# Nanobody design against a halobacterial nuclear transport factor 2 family protein

The target was a nuclear transport factor 2 family protein from Halobacteria, or possibly one domain of it.

Target sequence: MPEISIEENCGNSPRKQFLSDFCVAFCERNEEAILSMLTDDVRLAIIGEKTLEGRQSVVDSIDLFVEGVSEITVENIITHGDTAAVNGVINDDSGDTHAFCEIFTFEGHTKDANIKSIDSFVIEMV

Starting nanobody (numbered sequentially, not by an antibody scheme): DVQLQASGGGSVQAGGSLRLSCVASQNISDNARIGWYRQVPGSQRERVALIYLDIIRYAGSVEGRFTISRDNAKNSIYLQMNNLKPEDSAVYYCRAKDDGDYWGQGTQVTVSS

Here is the predicted structure of the unmutated complex.
């Protein structure tokens, strides 16, 4: 299980806290929590590779993202309307580093809305 | 429950090739996470390669040299290992994860200088 660090400003609104909790649930492989945060028709686009559809496909992808990772740092969470961005750094067990940015779209404008789509960008740092 | 049988290990000189095979006792779901892992005594198991659907991942240390593949008709998982290095010496384990989490018994790979 990767160690997750979240910068202090990432929890200063209900939607930012929701996304912070989502990142933690992913790192903990907390499938029940993840399922409760996604719409039935959620789409996860792994940019440059494949789009996964449905809540179970997102849960089934957890190991793709977190296995072999030693540390994840969430640096920023930015929200506007039904859209948000989360960025940070992933350090793996071999010492390699990746930068990530994930763009979230929610099913509505309310702070109670679940995640409808995720565009995941991951770039290897040289 | 699914049984995974790994084979194909052996001793080779640096620069050589080996092909590992892993046969499942029954069908593995198309949505399963399929992988190869390796372990040196005293260390934790590390992921070498993963297939999930069309997505393939390799450890950075093996990228460009190893190729994971799957043959659903034969319930088999393969790891083609080219340009082997002494650092690749380990016990290699196949894994299939769907509703369950299944591991092969391991096959030893030894690469000499």
């Amino acid at each position: 299980m990767p160690e997750i660090s979240i910068e202090e400003n990432c929890g200063n609104s209900p939607r930012k806290q929701f996304l912070s909790d989502f990142c933690v649930a992913f790192c903990e492989r907390n499938e029940e929590a993840i399922l409760s945060m996604l719409t039935d028709d959620v789409r996860l686009a792994i940019i440059g590779e494949k789009t996964l559809e449905g809540r179970q496909s997102v849960v089934d992808s957890i190991d793709l993202f977190v296995e072999g990772v030693s540390e994840i740092t969430v640096e920023n969470i930015i929200t506007h309307g039904d859209t948000a961005a989360v960025n940070g750094v992933i350090n793996d067990d071999s010492g390699d580093t990746h930068a990530f940015c994930e763009i979230f779209t929610f099913e509505g404008h309310t702070k109670d809305a679940n995640i409808k789509s995720i565009d995941s960008f991951v770039i290897e740092m040289v | 429950d699914v049984q995974l049988q790994a084979s194909g290990g052996g001793s080779v000189q640096a620069g050589g090739s080996l092909r590992l095979s892993c046969v499942a006792s029954q069908n593995i779901s198309d949505n399963a996470r399929i992988g190869w892992y390796r372990q040196v005594p005293g260390s934790q198991r590390e992921r070498v390669a993963l297939i999930y659907l069309d997505i393939i991942r390799y450890a950075g240390s093996v990228e460009g040299r190893f190729t994971i593949s799957r043959d659903n008709a034969k319930n088999s998982i393969y790891l083609q290992m080219n340009n082997l290095k002494p650092e690749d010496s380990a016990v290699y384990y196949c894994r299939a994860k769907d509703d369950g989490d299944y591991w092969g018994q391991g096959t030893q790979v030894t690469v000499s200088s």

Every structure and binding outcome described here came from computational prediction, not measurement.

## Round 1: Position 100

Asparagine in place of Gly100, in the binder's CDR3, was predicted to diminish binding, and the parent sequence was kept. Neither residue touched the target consistently. The binder's Ile55 gained packing against target Leu52, so the contacts did not explain the decline.

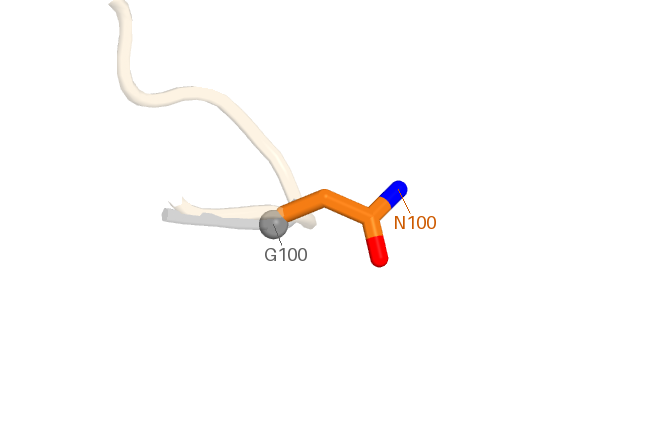
Asparagine (orange) in place of Gly100 (gray), with no target residue (blue in these close-ups) near enough to draw. Here and below, any dashes link polar atoms that lie close in one sampled model; the text counts only contacts that most of the models share.

## Round 2: Position 52

Phenylalanine in place of Tyr52, in CDR2, was expected to reduce affinity sharply and was discarded. The tyrosine had packed against target Leu52, Asp60 and Ser61 and hydrogen-bonded to the backbone of Ser57. The variant had no reliable binding pose. Phenylalanine lacks only the hydroxyl, which suggested that this polar tip suited the partly polar surface.

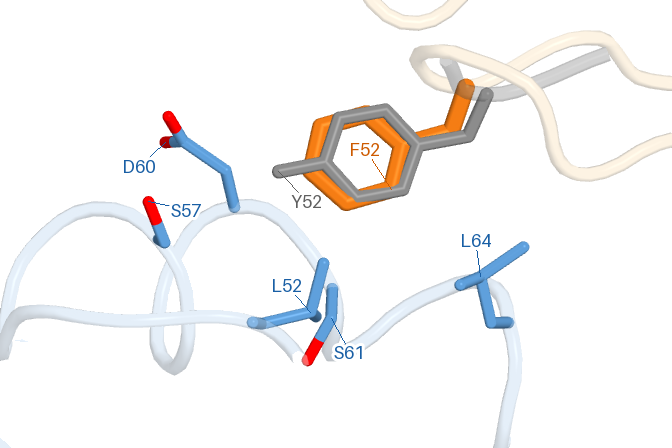
Phenylalanine in place of Tyr52, with target Leu52, Ser57, Asp60, Ser61 and Leu64.

## Round 3: Position 53

With glutamate in place of Leu53, in CDR2, predicted affinity was far lower, and the parent sequence stood. Leucine had rested against target Lys50, whereas the variant could not be docked with confidence. Although glutamate can pair with lysine, nonpolar contact with the lysine's long carbon chain may have mattered more.

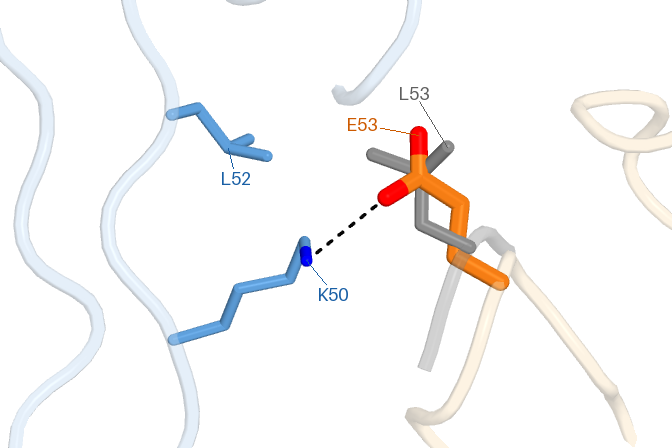
Glutamate in place of Leu53, with target Lys50 and Leu52.

## Round 4: Position 54

Tyrosine in place of Asp54, in CDR2, left predicted affinity about the same and was not adopted. The aspartate had formed a salt bridge with target Lys50. Tyrosine found no lasting partner and the nanobody bound in a different pose, so the tie did not show that the original interface could spare that bridge.

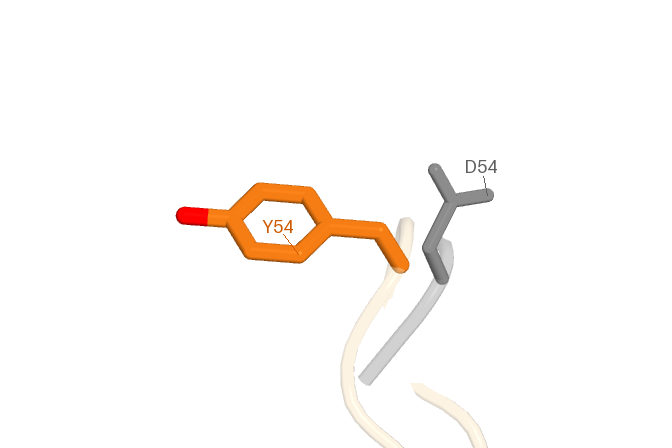
Tyrosine in place of Asp54, with the old binder laid onto the new pose and no target residue near enough to draw.

## Round 5: Position 97

The variant with histidine in place of Lys97, in CDR3, was predicted to bind more weakly and was dropped. Lysine had made a salt bridge with target Asp63 while lying near the like-charged Arg29. Histidine, shorter and mostly neutral, engaged neither. The attraction had apparently outweighed the repulsion.

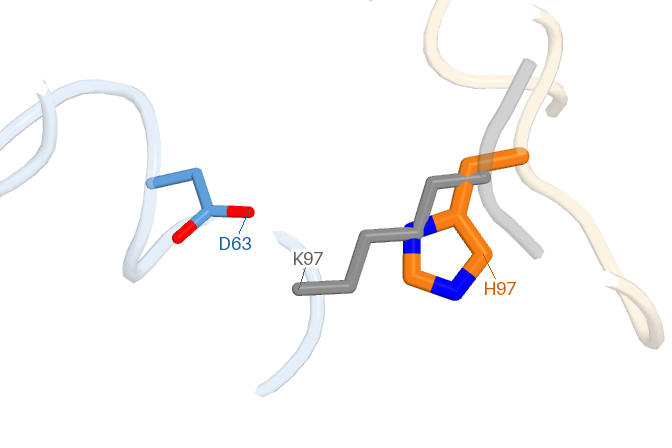
Histidine in place of Lys97, with target Asp63.

## Round 6: Position 54

Glycine in place of Asp54 was predicted to destabilize the complex severely, so aspartate stayed. The salt bridge to target Lys50 was gone, and no convincing pose emerged. Both replacements tried so far had lost the original arrangement, suggesting that the charge pair helped anchor it. Glycine may also have loosened the loop.

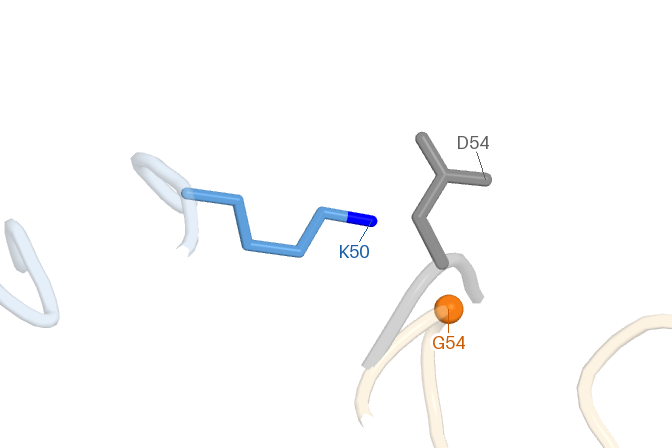
Glycine in place of Asp54, with target Lys50.

## Round 7: Position 57

Histidine in place of Arg57, in CDR2, was expected to leave affinity roughly unchanged and was not kept. Arginine had paired with target Glu49 and packed against Leu64. The nanobody moved to another pose, where histidine only grazed the target's C-terminal Val126. Arginine's reach and charge probably helped set the original orientation.

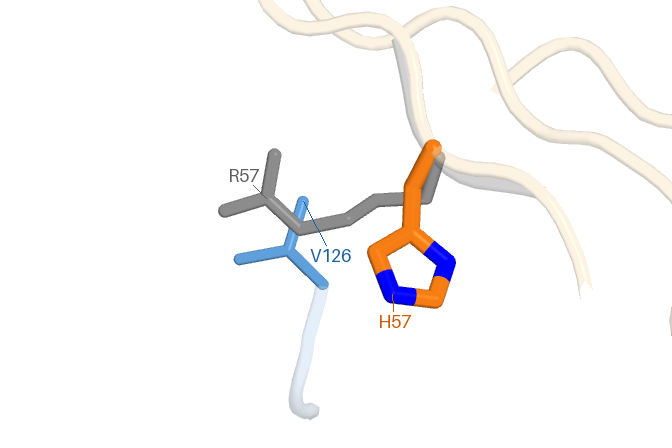
Histidine in place of Arg57, with target Val126 and the old binder laid onto the new pose.

## Round 8: Position 56

Valine in place of Ile56, in CDR2, was predicted to boost binding, and the variant became the parent sequence. Both side chains merely brushed target Glu49. Elsewhere, the binder's Leu50 gained packing on target Asp63, while its Tyr52 lost the hydrogen bond to Ser57, which was evidently dispensable here. The smaller residue may have let the loop settle differently, but the contacts offered no clear cause.

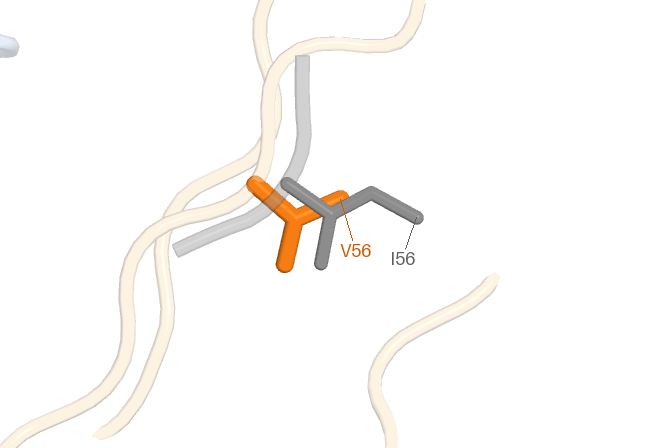
Valine in place of Ile56, with no target residue near enough to draw.

## Round 9: Position 97

Predicted affinity was much lower with glutamine in place of Lys97, and lysine was retained. The salt bridge with target Asp63 disappeared, and in an altered pose glutamine made only glancing contact with target Asp96 and Glu124. Together with the histidine result, this pointed to a need for positive charge here.

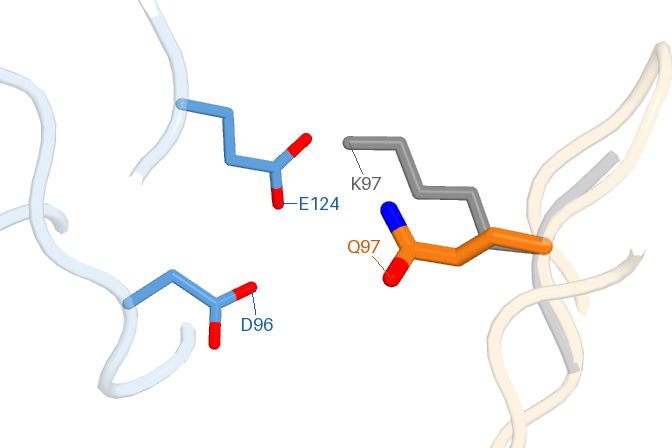
Glutamine in place of Lys97, with target Asp96 and Glu124 and the old binder laid onto the new pose.

## Round 10: Position 33

Serine in place of Arg33, in CDR1, was expected to reduce affinity and was set aside. Arginine had packed against target Asp60 and formed a salt bridge with it, whereas serine scarcely reached target Asp63. The binder's Arg47 also lost its hydrogen bond to the Asp63 backbone and its salt bridge with Glu67. A short, neutral side chain seemed poorly matched to this acidic stretch.

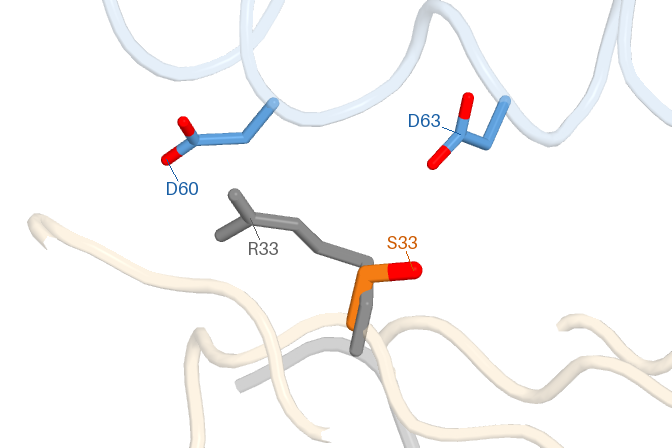
Serine in place of Arg33, with target Asp60 and Asp63.

## Round 11: Position 57

Glutamine in place of Arg57 was predicted to diminish binding, leaving the parent sequence unchanged. The salt bridge to target Glu49 was lost, and glutamine lay against target Val126 in a different pose. Histidine had also shifted the pose, so arginine's charge appeared to help position the nanobody.

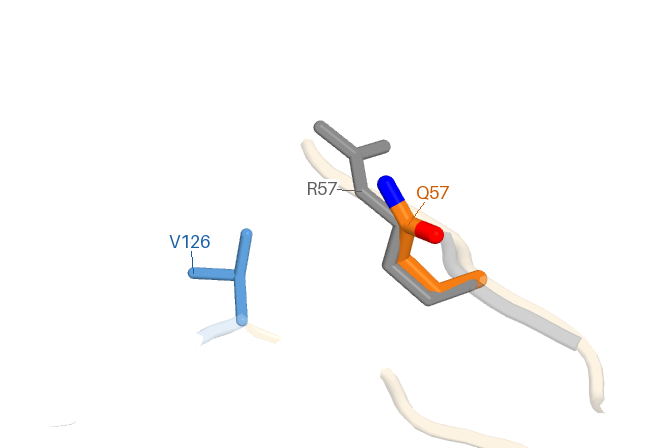
Glutamine in place of Arg57, with target Val126 and the old binder laid onto the new pose.

## Round 12: Position 52

With leucine in place of Tyr52, the nanobody was predicted to bind more weakly, and the mutation was rejected. Tyrosine had covered target Leu52, Asp60, Ser61 and Leu64, but leucine reached only Leu64. The binder's Arg33 switched from target Asp60 to Asp63, its Arg47 lost the hydrogen bond to the Asp63 backbone, and its Leu53 gained a backbone hydrogen bond to target Lys50. These adjustments apparently could not make up for the broad ring.

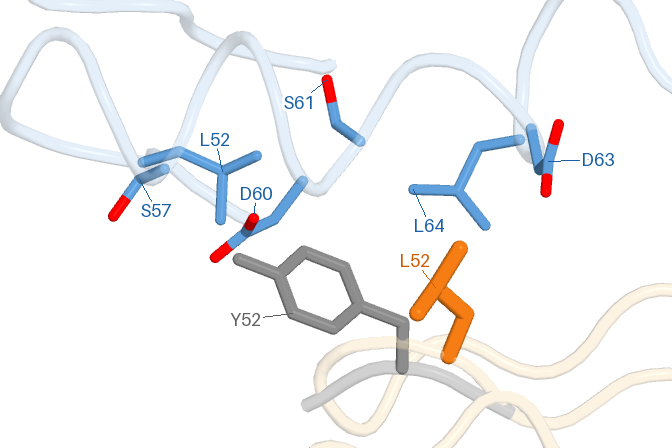
Leucine in place of Tyr52, with target Leu52, Ser57, Asp60, Ser61, Asp63 and Leu64.

## Round 13: Position 52

Histidine in place of Tyr52 was predicted to destabilize the complex greatly and was not carried forward. Tyrosine's broad packing gave way to a model with no trustworthy pose. Since phenylalanine and leucine had also fallen short, the site seemed to favor tyrosine's particular combination of length, ring and polar tip.

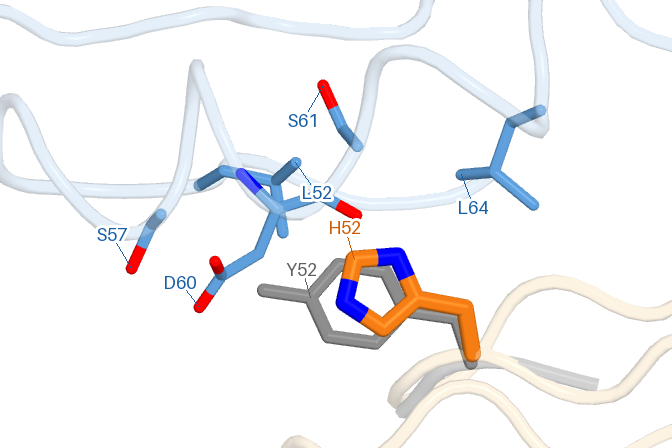
Histidine in place of Tyr52, laid onto the earlier design's pose, with target Leu52, Ser57, Asp60, Ser61 and Leu64.

## Round 14: Position 55

Phenylalanine in place of Ile55, in CDR2, made little difference to predicted affinity, and the parent sequence remained. Isoleucine had nestled against target Lys50 and Leu64. Phenylalanine instead met target Val126 in a changed pose, perhaps because the ring was too bulky for the original site.

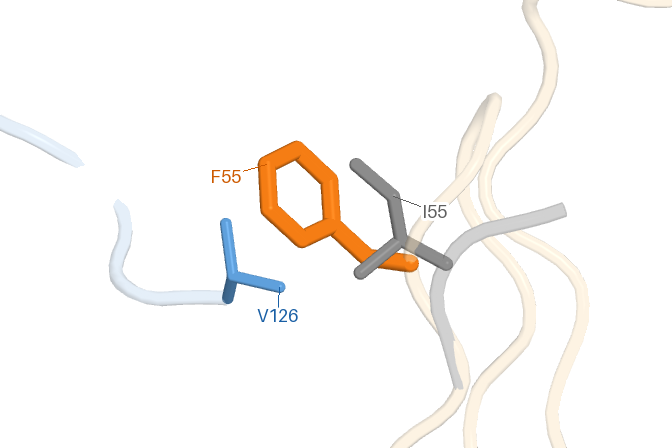
Phenylalanine in place of Ile55, with target Val126 and the old binder laid onto the new pose.

## Round 15: Position 50

Arginine in place of Leu50, in CDR2, was expected to reduce affinity drastically and was discarded. Leucine had packed against target Asp63 and Leu64, but the variant yielded no dependable pose. Despite the acidic neighbors, a long, charged side chain probably fitted badly in this close-packed spot.

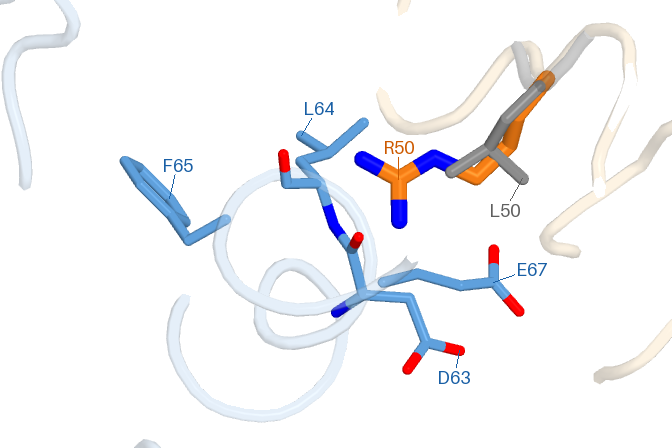
Arginine in place of Leu50, laid onto the earlier design's pose, with target Asp63, Leu64, Phe65 and Glu67.

## Round 16: Position 55

Leucine in place of Ile55 was expected to enhance affinity and entered the parent sequence. It kept the packing on target Lys50 and Leu64 and added Glu49 and Leu52. Leucine branches farther from the backbone, which likely let it fill the site better. The gain came even though the binder's Arg47 lost its Asp63 backbone hydrogen bond and Glu67 salt bridge, and its Lys97 neared target Arg29.

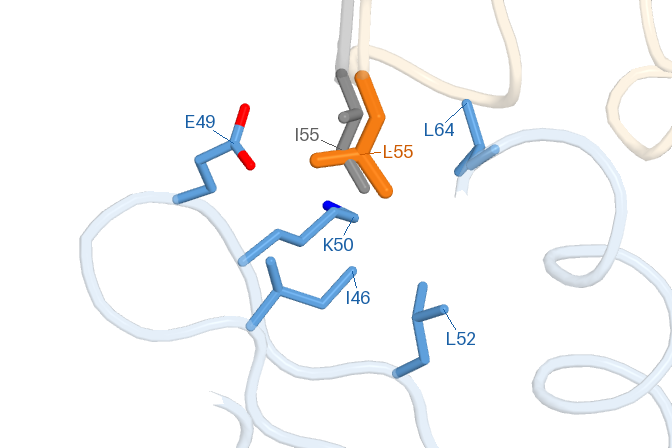
Leucine in place of Ile55, with target Ile46, Glu49, Lys50, Leu52 and Leu64.

## Round 17: Position 34

Leucine in place of Ile34, in CDR1, was predicted to stabilize the complex, giving a new parent sequence. Neither residue had a persistent target contact. The binder's Leu50 gained packing on target Glu67, while its Arg33 lost a hydrogen bond to the Asp60 backbone. The effect was presumably indirect, perhaps through packing inside the nanobody.

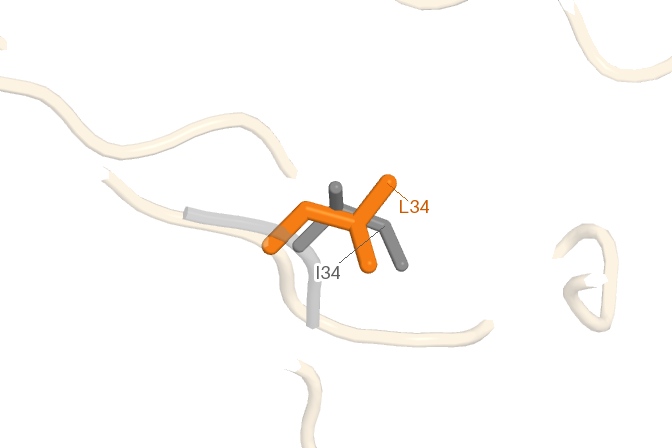
Leucine in place of Ile34, with no target residue near enough to draw.

## Round 18: Position 55

Predicted affinity was lower with valine in place of Leu55, so leucine stayed. Valine still touched target Lys50 and Leu64 but no longer reached Glu49, and the binder's Glu63 came near the like-charged target Glu124. The shorter side chain probably underfilled the site.

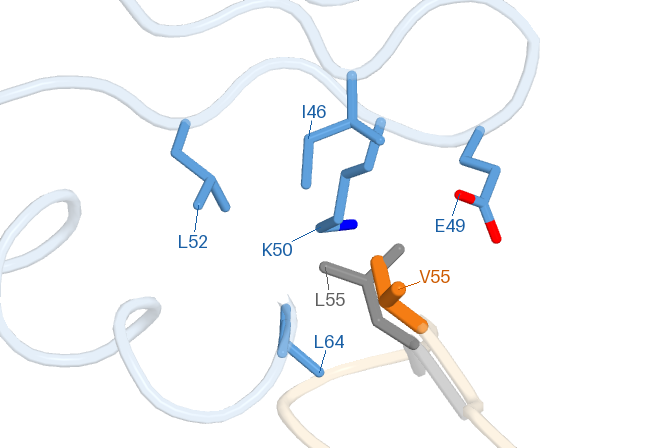
Valine in place of Leu55, with target Ile46, Glu49, Lys50, Leu52 and Leu64.

## Round 19: Position 59

Aspartate in place of Ala59, in CDR2, left predicted binding essentially unchanged and was not adopted. Both residues only skimmed target Ser94, consistent with a peripheral position where an added charge mattered little.

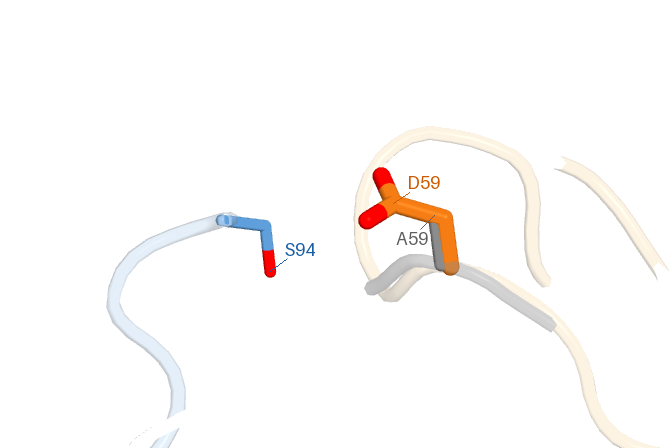
Aspartate in place of Ala59, with target Ser94.

## The resulting design

The best design came from round 17 and carried valine in place of Ile56, leucine in place of Ile55 and leucine in place of Ile34. It was predicted to bind far more tightly than the starting nanobody, with a confidently modelled interface.

Final sequence: DVQLQASGGGSVQAGGSLRLSCVASQNISDNARLGWYRQVPGSQRERVALIYLDLVRYAGSVEGRFTISRDNAKNSIYLQMNNLKPEDSAVYYCRAKDDGDYWGQGTQVTVSS

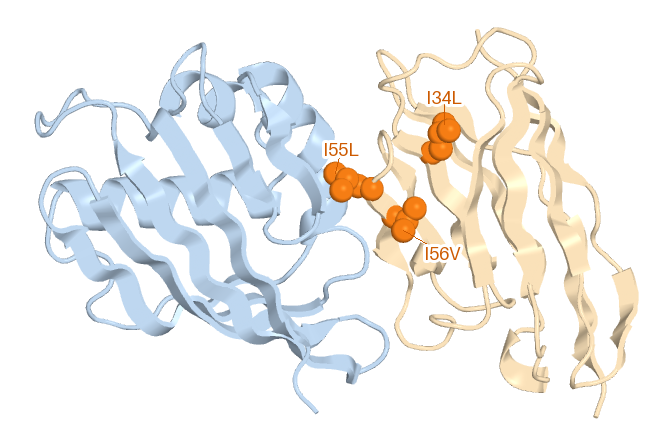
The final complex, with the target pale blue, the binder pale orange and side chains that differ from the start as orange spheres.

## What the predictions favored

The predictions favored long, positive binder side chains facing the target's acidic residues: Arg33 at Asp60, Lys97 at Asp63 and Arg57 at Glu49. The binder's Asp54 supplied the reverse pairing with target Lys50. Target Glu67 was held by the binder's Tyr37, Arg47 and Arg95, although none of these was mutated.

Among these charges lay a patch around target Leu52, Leu64 and the carbon chain of Lys50 that favored close packing. Tyrosine did best at binder position 52, and leucine at positions 50, 53 and 55. Valine at 56 and leucine at 34 improved predicted binding with little or no target contact of their own.

The changes to avoid were removing the salt-bridging side chains, putting charge at binder positions 50 or 53, replacing Tyr52 even conservatively, and shortening Leu55. Mutations that matched the parent's predicted affinity only in a different pose brought no advantage.